Student: The target is a plasmid stabilization protein from Gammaproteobacteria: MTYSLSIHREAKKDIKKLHPHIRNRIITALEQISENPRLYGSILLSGYTDLYRYRVGHHRIIYRINDDELEILVLDAKPRGEAYKKY

The starting minibinder has 90 residues: HPLTRKERIEKEVRWMRGVALHIAKAAERVVRSEKLSKEEKRELLSDFIAVLDVAIDFLEEFAKENPEAAEVLELVKRIRARLVRMLEGV

Predicted complex (target, then binder):
């Protein structure tokens, strides 16, 4: 069963800026996630059942699964540990 | 039948409120954990903050037209600030 995958606009920008090698690996991972969103290596983030993390090299993909609508929303695709921004 | 645009926004706003509250609880547990390394704590807190940043982006888009979105935006910002302080202390 294949989920419909969408990418948050900021994550899309981040993916487009990546070096081609890592960008291609992330795109491949997104295809795998859409086919099996709970694939081996996917980790449920602590304290919430709808949010998952999947590591790709020095990066990780954070995404939301909506089983009722068969939808996946990719929230973030940055280097691991890179979340702090001025707000 | 499909949800109206207003109903879709309200559903997402309520989901984001729930996520922020769950993340606040999870972050407290991460900080207090005796099993997680300093690096693991920093990575998890960073991931939590990334999720909150996405919620803020969404909520800011609709805060002028949706009072609940404005209310939740302020809640999410407070939780984010707390997590940043936790991350700085790890």
């Amino acid at each position: 069963m294949t989920y419909s995958l969408s990418i948050h606009r900021e994550a899309k920008k981040d993916i487009k800026k990546l070096h081609p090698h890592i960008r291609n690996r992330i795109i491949t991972a997104l295809e795998q996630i859409s086919e099996n969103p709970r694939l081996y290596g996917s980790i449920l983030l602590s304290g919430y059942t709808d949010l998952y993390r999947y590591r790709v090299g020095h990066h990780r993909i954070i995404y939301r699964i909506n089983d009722d609508e068969l939808e996946i929303l990719v929230l973030d695709a940055k280097p691991r540990g890179e979340a702090y921004k001025k707000y | 039948h499909p949800l109206t645009r207003k109903e879709r926004i309200e559903k997402e706003v309520r989901w984001m409120r729930g996520v922020a509250l769950h993340i606040a609880k999870a972050a407290e547990r991460v900080v207090r954990s005796e099993k997680l390394s300093k690096e693991e704590k920093r990575e998890l807190l960073s991931d939590f903050i990334a999720v909150l940043d996405v919620a803020i982006d969404f909520l800011e888009e609709f805060a002028k037209e949706n009072p609940e979105a404005a209310e939740v935006l302020e809640l999410v910002k407070r939780i984010r600030a707390r997590l940043v302080r936790m991350l700085e202390g790890v």

How does it sit?

Tutor: Every structure and binding effect here is predicted, not measured. Let's label target residues as such; all others are the binder's. On helix 1, Glu12 pairs with target Arg64, and Trp15 lies against target Leu51 and Arg64. Helix 2 sets Glu43 and Asp47 against target arginines, and Val51 and Val54 against a largely nonpolar patch. Helix 3 meets target Tyr84 and Tyr87.

Student: The first step is Asp47Trp+Val54Leu. Asp47 forms salt bridges with target Arg53 and Arg60, while Val54 touches target His8 and Leu75. Does the binder attach better afterward?

Tutor: No, it is predicted to attach far less well. No reliable pose emerges, so new contacts are unknown. Lost charge pairing and added bulk are both plausible causes.

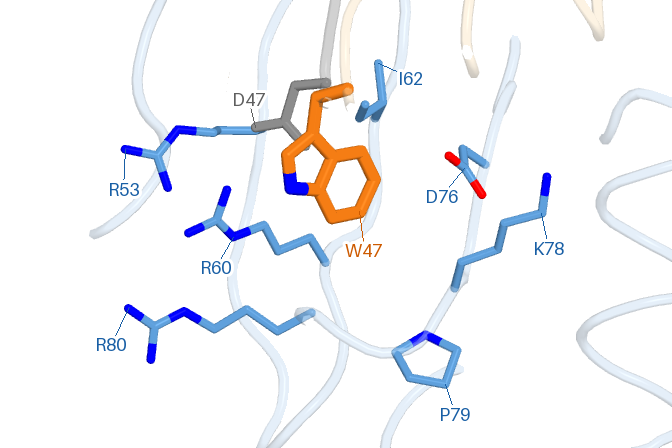
Asp47Trp near target Arg53, Arg60 and Ile62, with the old side chain gray, the new one orange and target residues blue. Throughout, dashed lines are the polar contacts of just the one model drawn; a bond that most other predictions lack is treated as absent in the text.

Student: On helix 1, Trp15 touches target Leu51 and Arg64, while Met16 has no lasting partner. With Trp15Tyr+Met16Trp, is binding tightened or loosened?

Tutor: Tightened, by the look of the prediction, making this the current lead. Tyr15 stays against target Arg64 and hydrogen-bonds to target Asp50, while Trp16 reaches target Leu75. Both the hydroxyl and the added nonpolar surface could help.

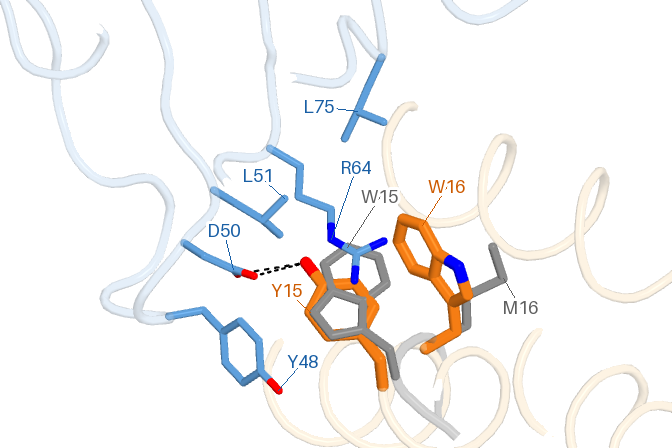
Trp15Tyr+Met16Trp beside target Asp50, Leu51, Arg64 and Leu75.

Student: Arg80, on helix 3, rests against target Tyr87. After Arg80His, does the binder bind more or less avidly?

Tutor: More avidly in the model, so the swap stays. His80 also rests against target Tyr87, and the contacts don't explain the gain.

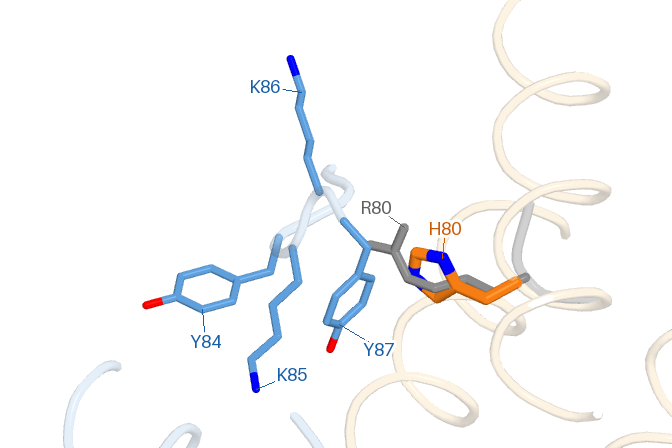
Arg80His beside target Tyr84, Lys85 and Tyr87.

Student: Tyr15 engages target Asp50 and Arg64, and His80 meets target Tyr87. Would Tyr15Arg+His80Ile be worth keeping?

Tutor: No, predicted binding declines sharply. Ile80 still meets target Tyr87, but Arg15 puts positive charge near target Arg64. The binder shifts, and Trp16 leaves target Leu75. Repulsion is a reasonable suspect, though the swaps come together.

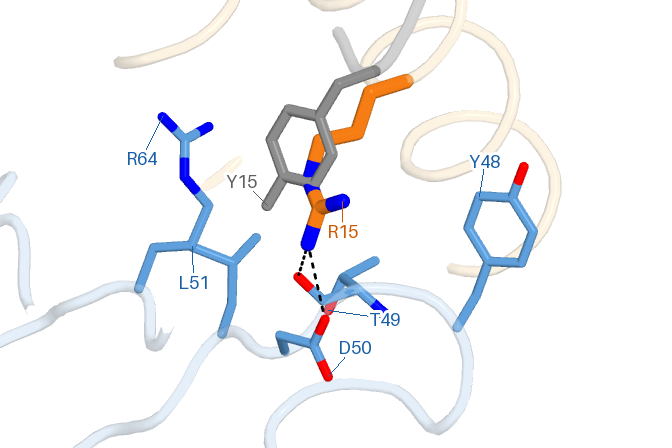
Tyr15Arg beside target Asp50 and Arg64.

Student: I'm deciding whether to order Tyr15Trp+Phe48Tyr. Tyr15 bonds to target Asp50, and Phe48, on helix 2, covers target Leu45 and Ser46. Is it better or worse than the current lead?

Tutor: Worse; computed binding drops. Trp15 touches target Arg64 but lacks the hydrogen bond, and the more polar Tyr48 only grazes target Leu45. Either loss could matter.

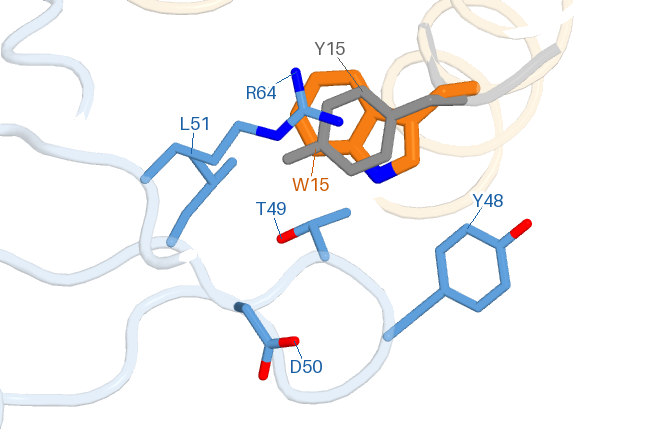
Tyr15Trp near target Tyr48, Asp50 and Arg64.

Student: What about Tyr15Trp alone, replacing that same partner of target Asp50? Does the binder attach better?

Tutor: No, it is expected to attach less well. Trp15 lies against target Leu51 and Arg64 without bonding to target Asp50. This isolates position 15 and suggests that tyrosine's hydroxyl is worth more here than a larger ring.

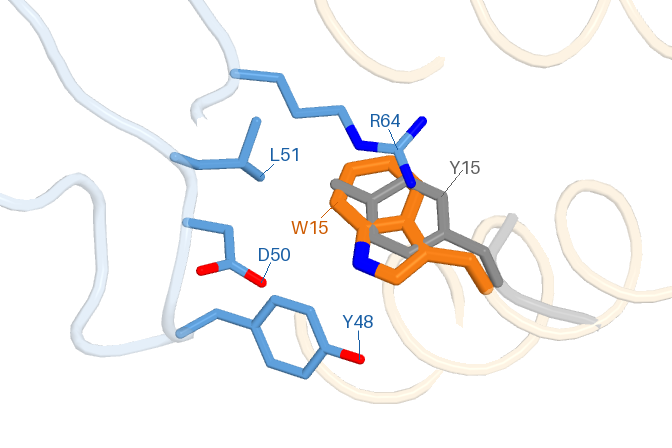
Tyr15Trp beside target Asp50, Leu51 and Arg64.

Student: On helix 2, Ile56 touches target Tyr87, while Asp57 hydrogen-bonds to target His8 and pairs with target Lys85. Does Ile56Gln+Asp57Ala tighten or loosen binding?

Tutor: It loosens it greatly, going by the prediction. Neither new residue keeps a steady hold, and Val54 parts from target His8. Giving up nonpolar packing and polar pairing together probably accounts for it.

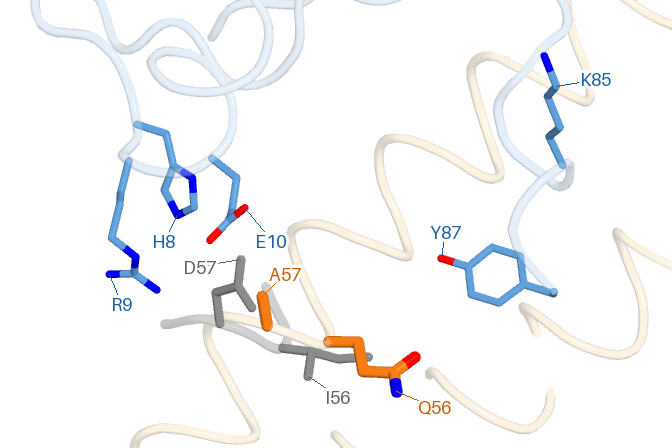
Ile56Gln+Asp57Ala near target His8, Lys85 and Tyr87.

Student: Val19, on helix 1, sits against target Tyr48. After Val19Leu, is binding more or less avid?

Tutor: Less avid, the model suggests. Leu19 meets target Leu51 instead, and Phe48 loses target Leu45. The longer side chain may fit this patch less neatly.

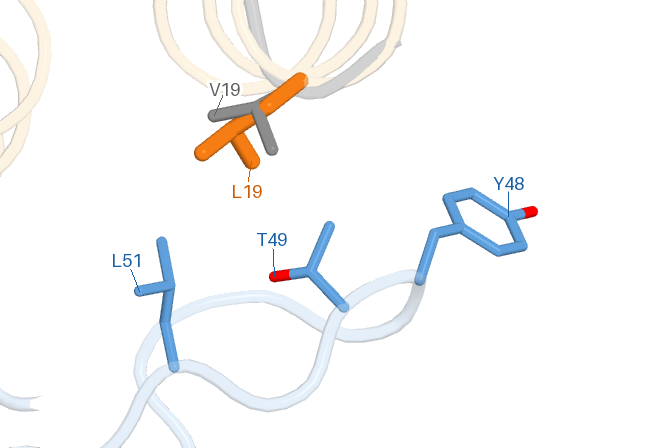
Val19Leu beside target Tyr48 and Leu51.

Student: Phe48 covers target Leu45 and Ser46, and Ile56 meets target Tyr87. Is Phe48Leu+Ile56Leu worth adopting?

Tutor: No, modelled binding declines. Leu56 keeps its contact, but Leu48 only brushes the ring's old partners, and Asp53 loses a hydrogen bond to target Tyr87. Leucine may lack the reach of Phe48, although either swap could be responsible.

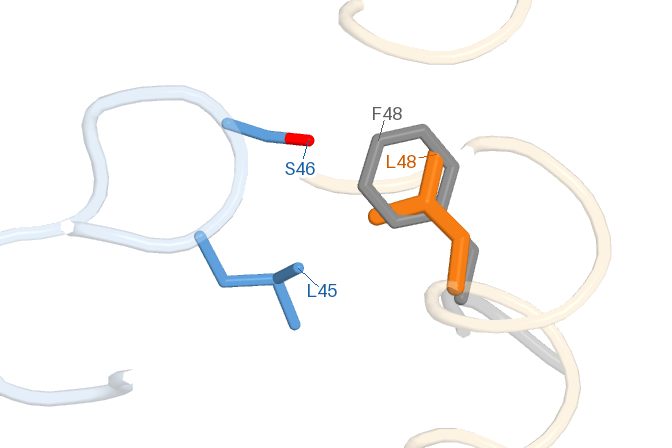
Phe48Leu beside target Leu45 and Ser46.

Student: Ile23, on helix 1, makes no consistent target contact. If I order Ile23Phe, should I expect better or worse binding?

Tutor: Better; predicted binding improves, and this becomes the current lead. Phe23 reaches target Leu45 and Leu51, Val19 gains target Leu51, and Val51 gains target Leu75. The ring seems to fill a nonpolar gap that isoleucine leaves open.

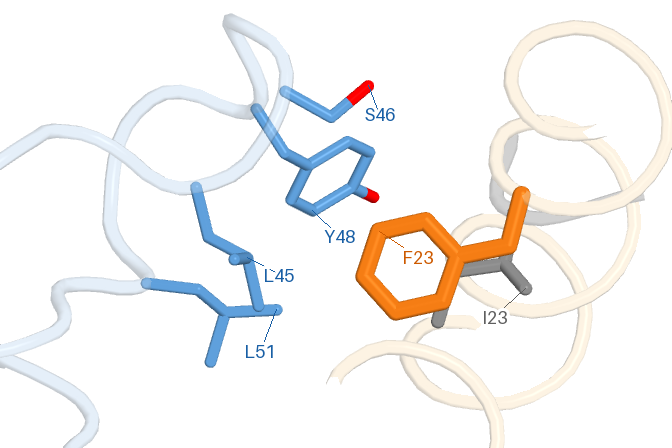
Ile23Phe beside target Leu45, Tyr48 and Leu51.

Student: Tyr15 now touches target Tyr48, Asp50 and Arg64. Asp53, on helix 2, hydrogen-bonds to target Tyr87 and the backbone of target Lys85. Does Tyr15Trp+Asp53Asn make the binder attach better?

Tutor: No, it attaches less well in the prediction. Trp15 meets target Leu51 and Arg64, Asn53 finds no stable partner, and the binder shifts, bringing Glu12 near the like-charged target Glu71. Hydrogen bonds lost at both positions may contribute.

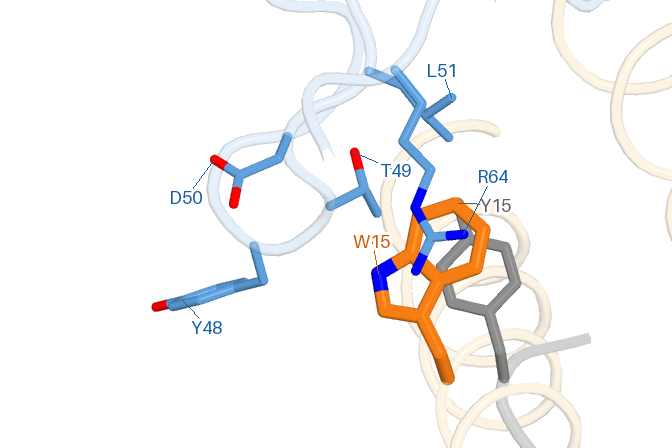
Tyr15Trp among target Tyr48, Asp50, Leu51 and Arg64.

Student: Leu44, on helix 2, grazes target Arg53, and Glu88, on helix 3, hydrogen-bonds to target Tyr84. With Leu44Glu+Glu88Met, is binding tightened or loosened?

Tutor: Tightened, as computed, so both swaps carry forward. Glu44 forms a salt bridge with target Arg53, while Met88 and Arg42 settle against target Tyr84. An acid suits an arginine and methionine suits an aromatic ring, but neither swap earns separate credit.

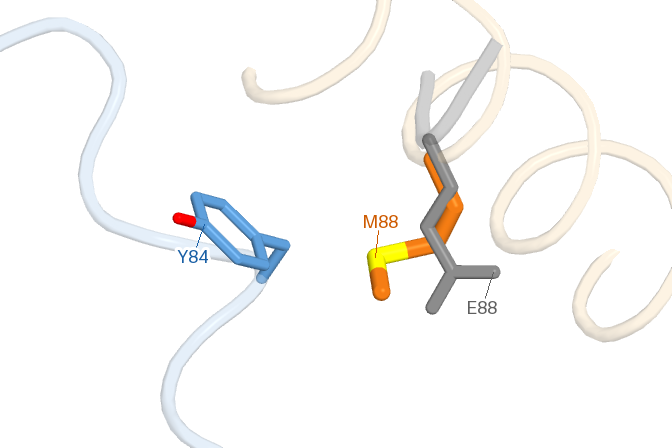
Glu88Met beside target Tyr84.

Student: On helix 1, Glu12 pairs with target Arg64, and Gly18 skims target Tyr48. After Glu12Phe+Gly18Glu, does it bind more or less avidly?

Tutor: Less avidly, by prediction. Phe12 holds nothing steadily, and Glu18 still only skims target Tyr48. The lost salt bridge may outweigh contacts gained elsewhere.

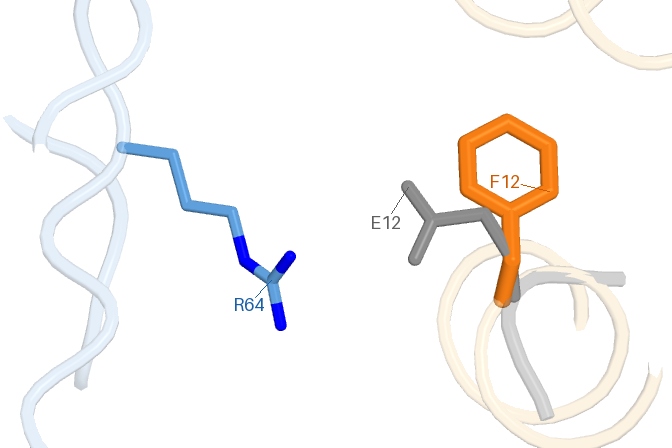
Glu12Phe near target Arg64.

Student: Tyr15 sits among target Tyr48, Asp50 and Arg64, and Arg42, on helix 2, hydrogen-bonds to target Tyr84. Would Tyr15Gln+Arg42Met be worth keeping?

Tutor: No, expected binding declines. Gln15 hardly reaches target Tyr48 and Arg64. Met42 touches target Tyr84 without a hydrogen bond, and Met88 loses that ring. Both sites plausibly suffer.

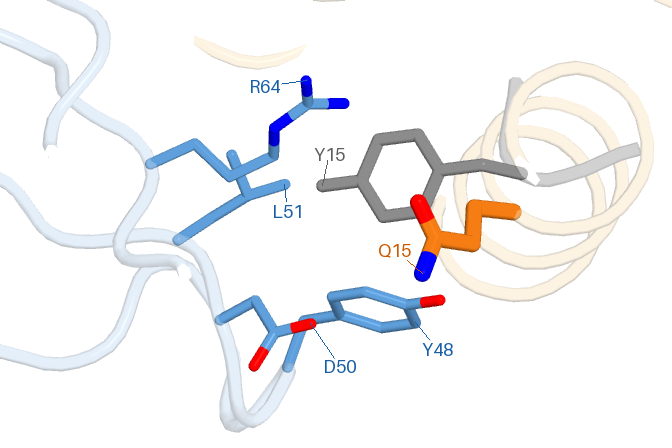
Tyr15Gln near target Tyr48, Asp50 and Arg64.

Student: Phe23 covers target Leu45 and Leu51, and Glu44 pairs with target Arg53. Would Phe23Ile+Glu44Asp be a better or worse order than the current lead?

Tutor: Worse; modelled binding drops. Asp44 keeps the salt bridge, but Ile23 loses the ring's contacts. Since Ile23Phe helps on its own, reversing it is the likelier cause.

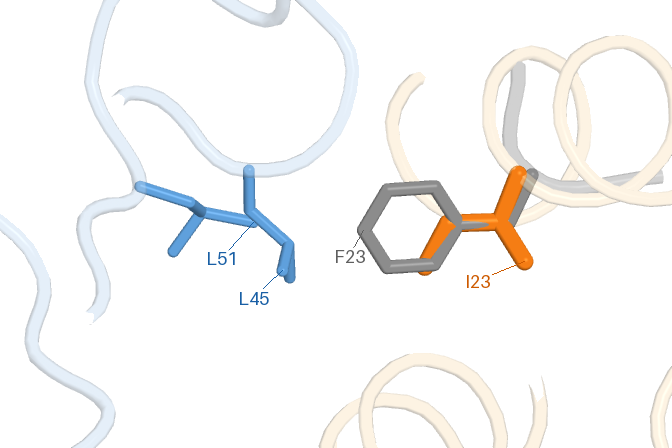
Phe23Ile near target Leu45 and Leu51.

Student: Glu12Lys+Phe23Glu replaces the partner of target Arg64 and the ring against target Leu45 and Leu51. Does the binder attach better after this step?

Tutor: No, it is predicted to attach far less well, with no trustworthy pose to inspect. Presumably lysine repels the arginine, while glutamate is costly to bury against leucines.

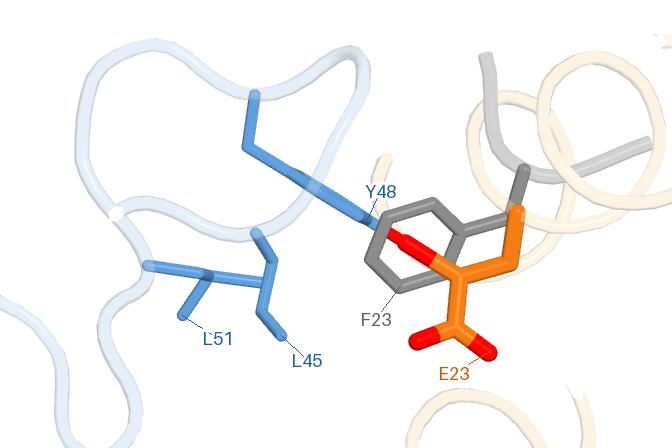
Phe23Glu near target Leu45, Tyr48 and Leu51.

Student: Which design ranks best overall?

Tutor: The one carrying Trp15Tyr+Met16Trp+Ile23Phe+Leu44Glu+Arg80His+Glu88Met. It has a confidently modelled interface and is predicted to bind far better than the start: HPLTRKERIEKEVRYWRGVALHFAKAAERVVRSEKLSKEEKREELSDFIAVLDVAIDFLEEFAKENPEAAEVLELVKRIHARLVRMLMGV

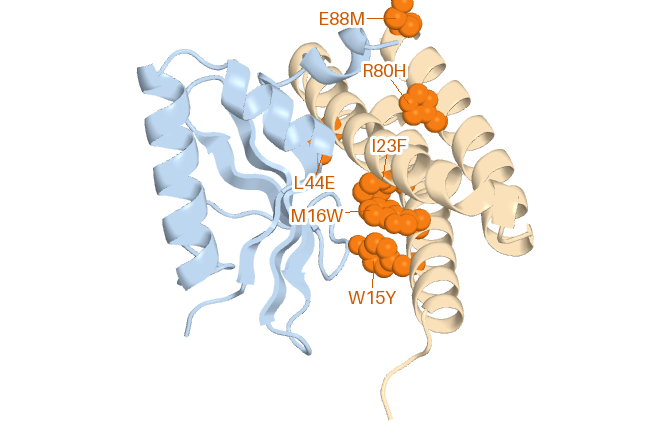
The whole final complex, with the target pale blue, the binder pale orange and side chains that differ from the start as orange spheres.

Student: So what does this target want from a binder?

Tutor: The predictions favor nonpolar packing bordered by matched charges. On helix 1, they favor Tyr15, whose hydroxyl can reach target Asp50, compact Val19 against target Tyr48, and Phe23 over target Leu45 and Leu51. Single swaps support those choices, as well as His80, whose benefit is unexplained.

The other preferences rest on contacts and paired swaps. Trp16, Phe48, Val51 and Val54 extend the packing across target Leu45, Ile62 and Leu75. Acids face the target's arginines: Glu12 meets target Arg64, while Glu43, Glu44 and Asp47 share target Arg53, Arg55, Arg60 and Arg80. Asp57 hydrogen-bonds to target His8, and Arg42, Leu87 and Met88 gather around target Tyr84.

The predictions disfavor positive charge near target Arg64, charge against the leucine patch, and giving up established salt bridges or hydrogen bonds. Extra bulk appears useful where it reaches uncovered nonpolar surface, but not where a smaller residue already fits.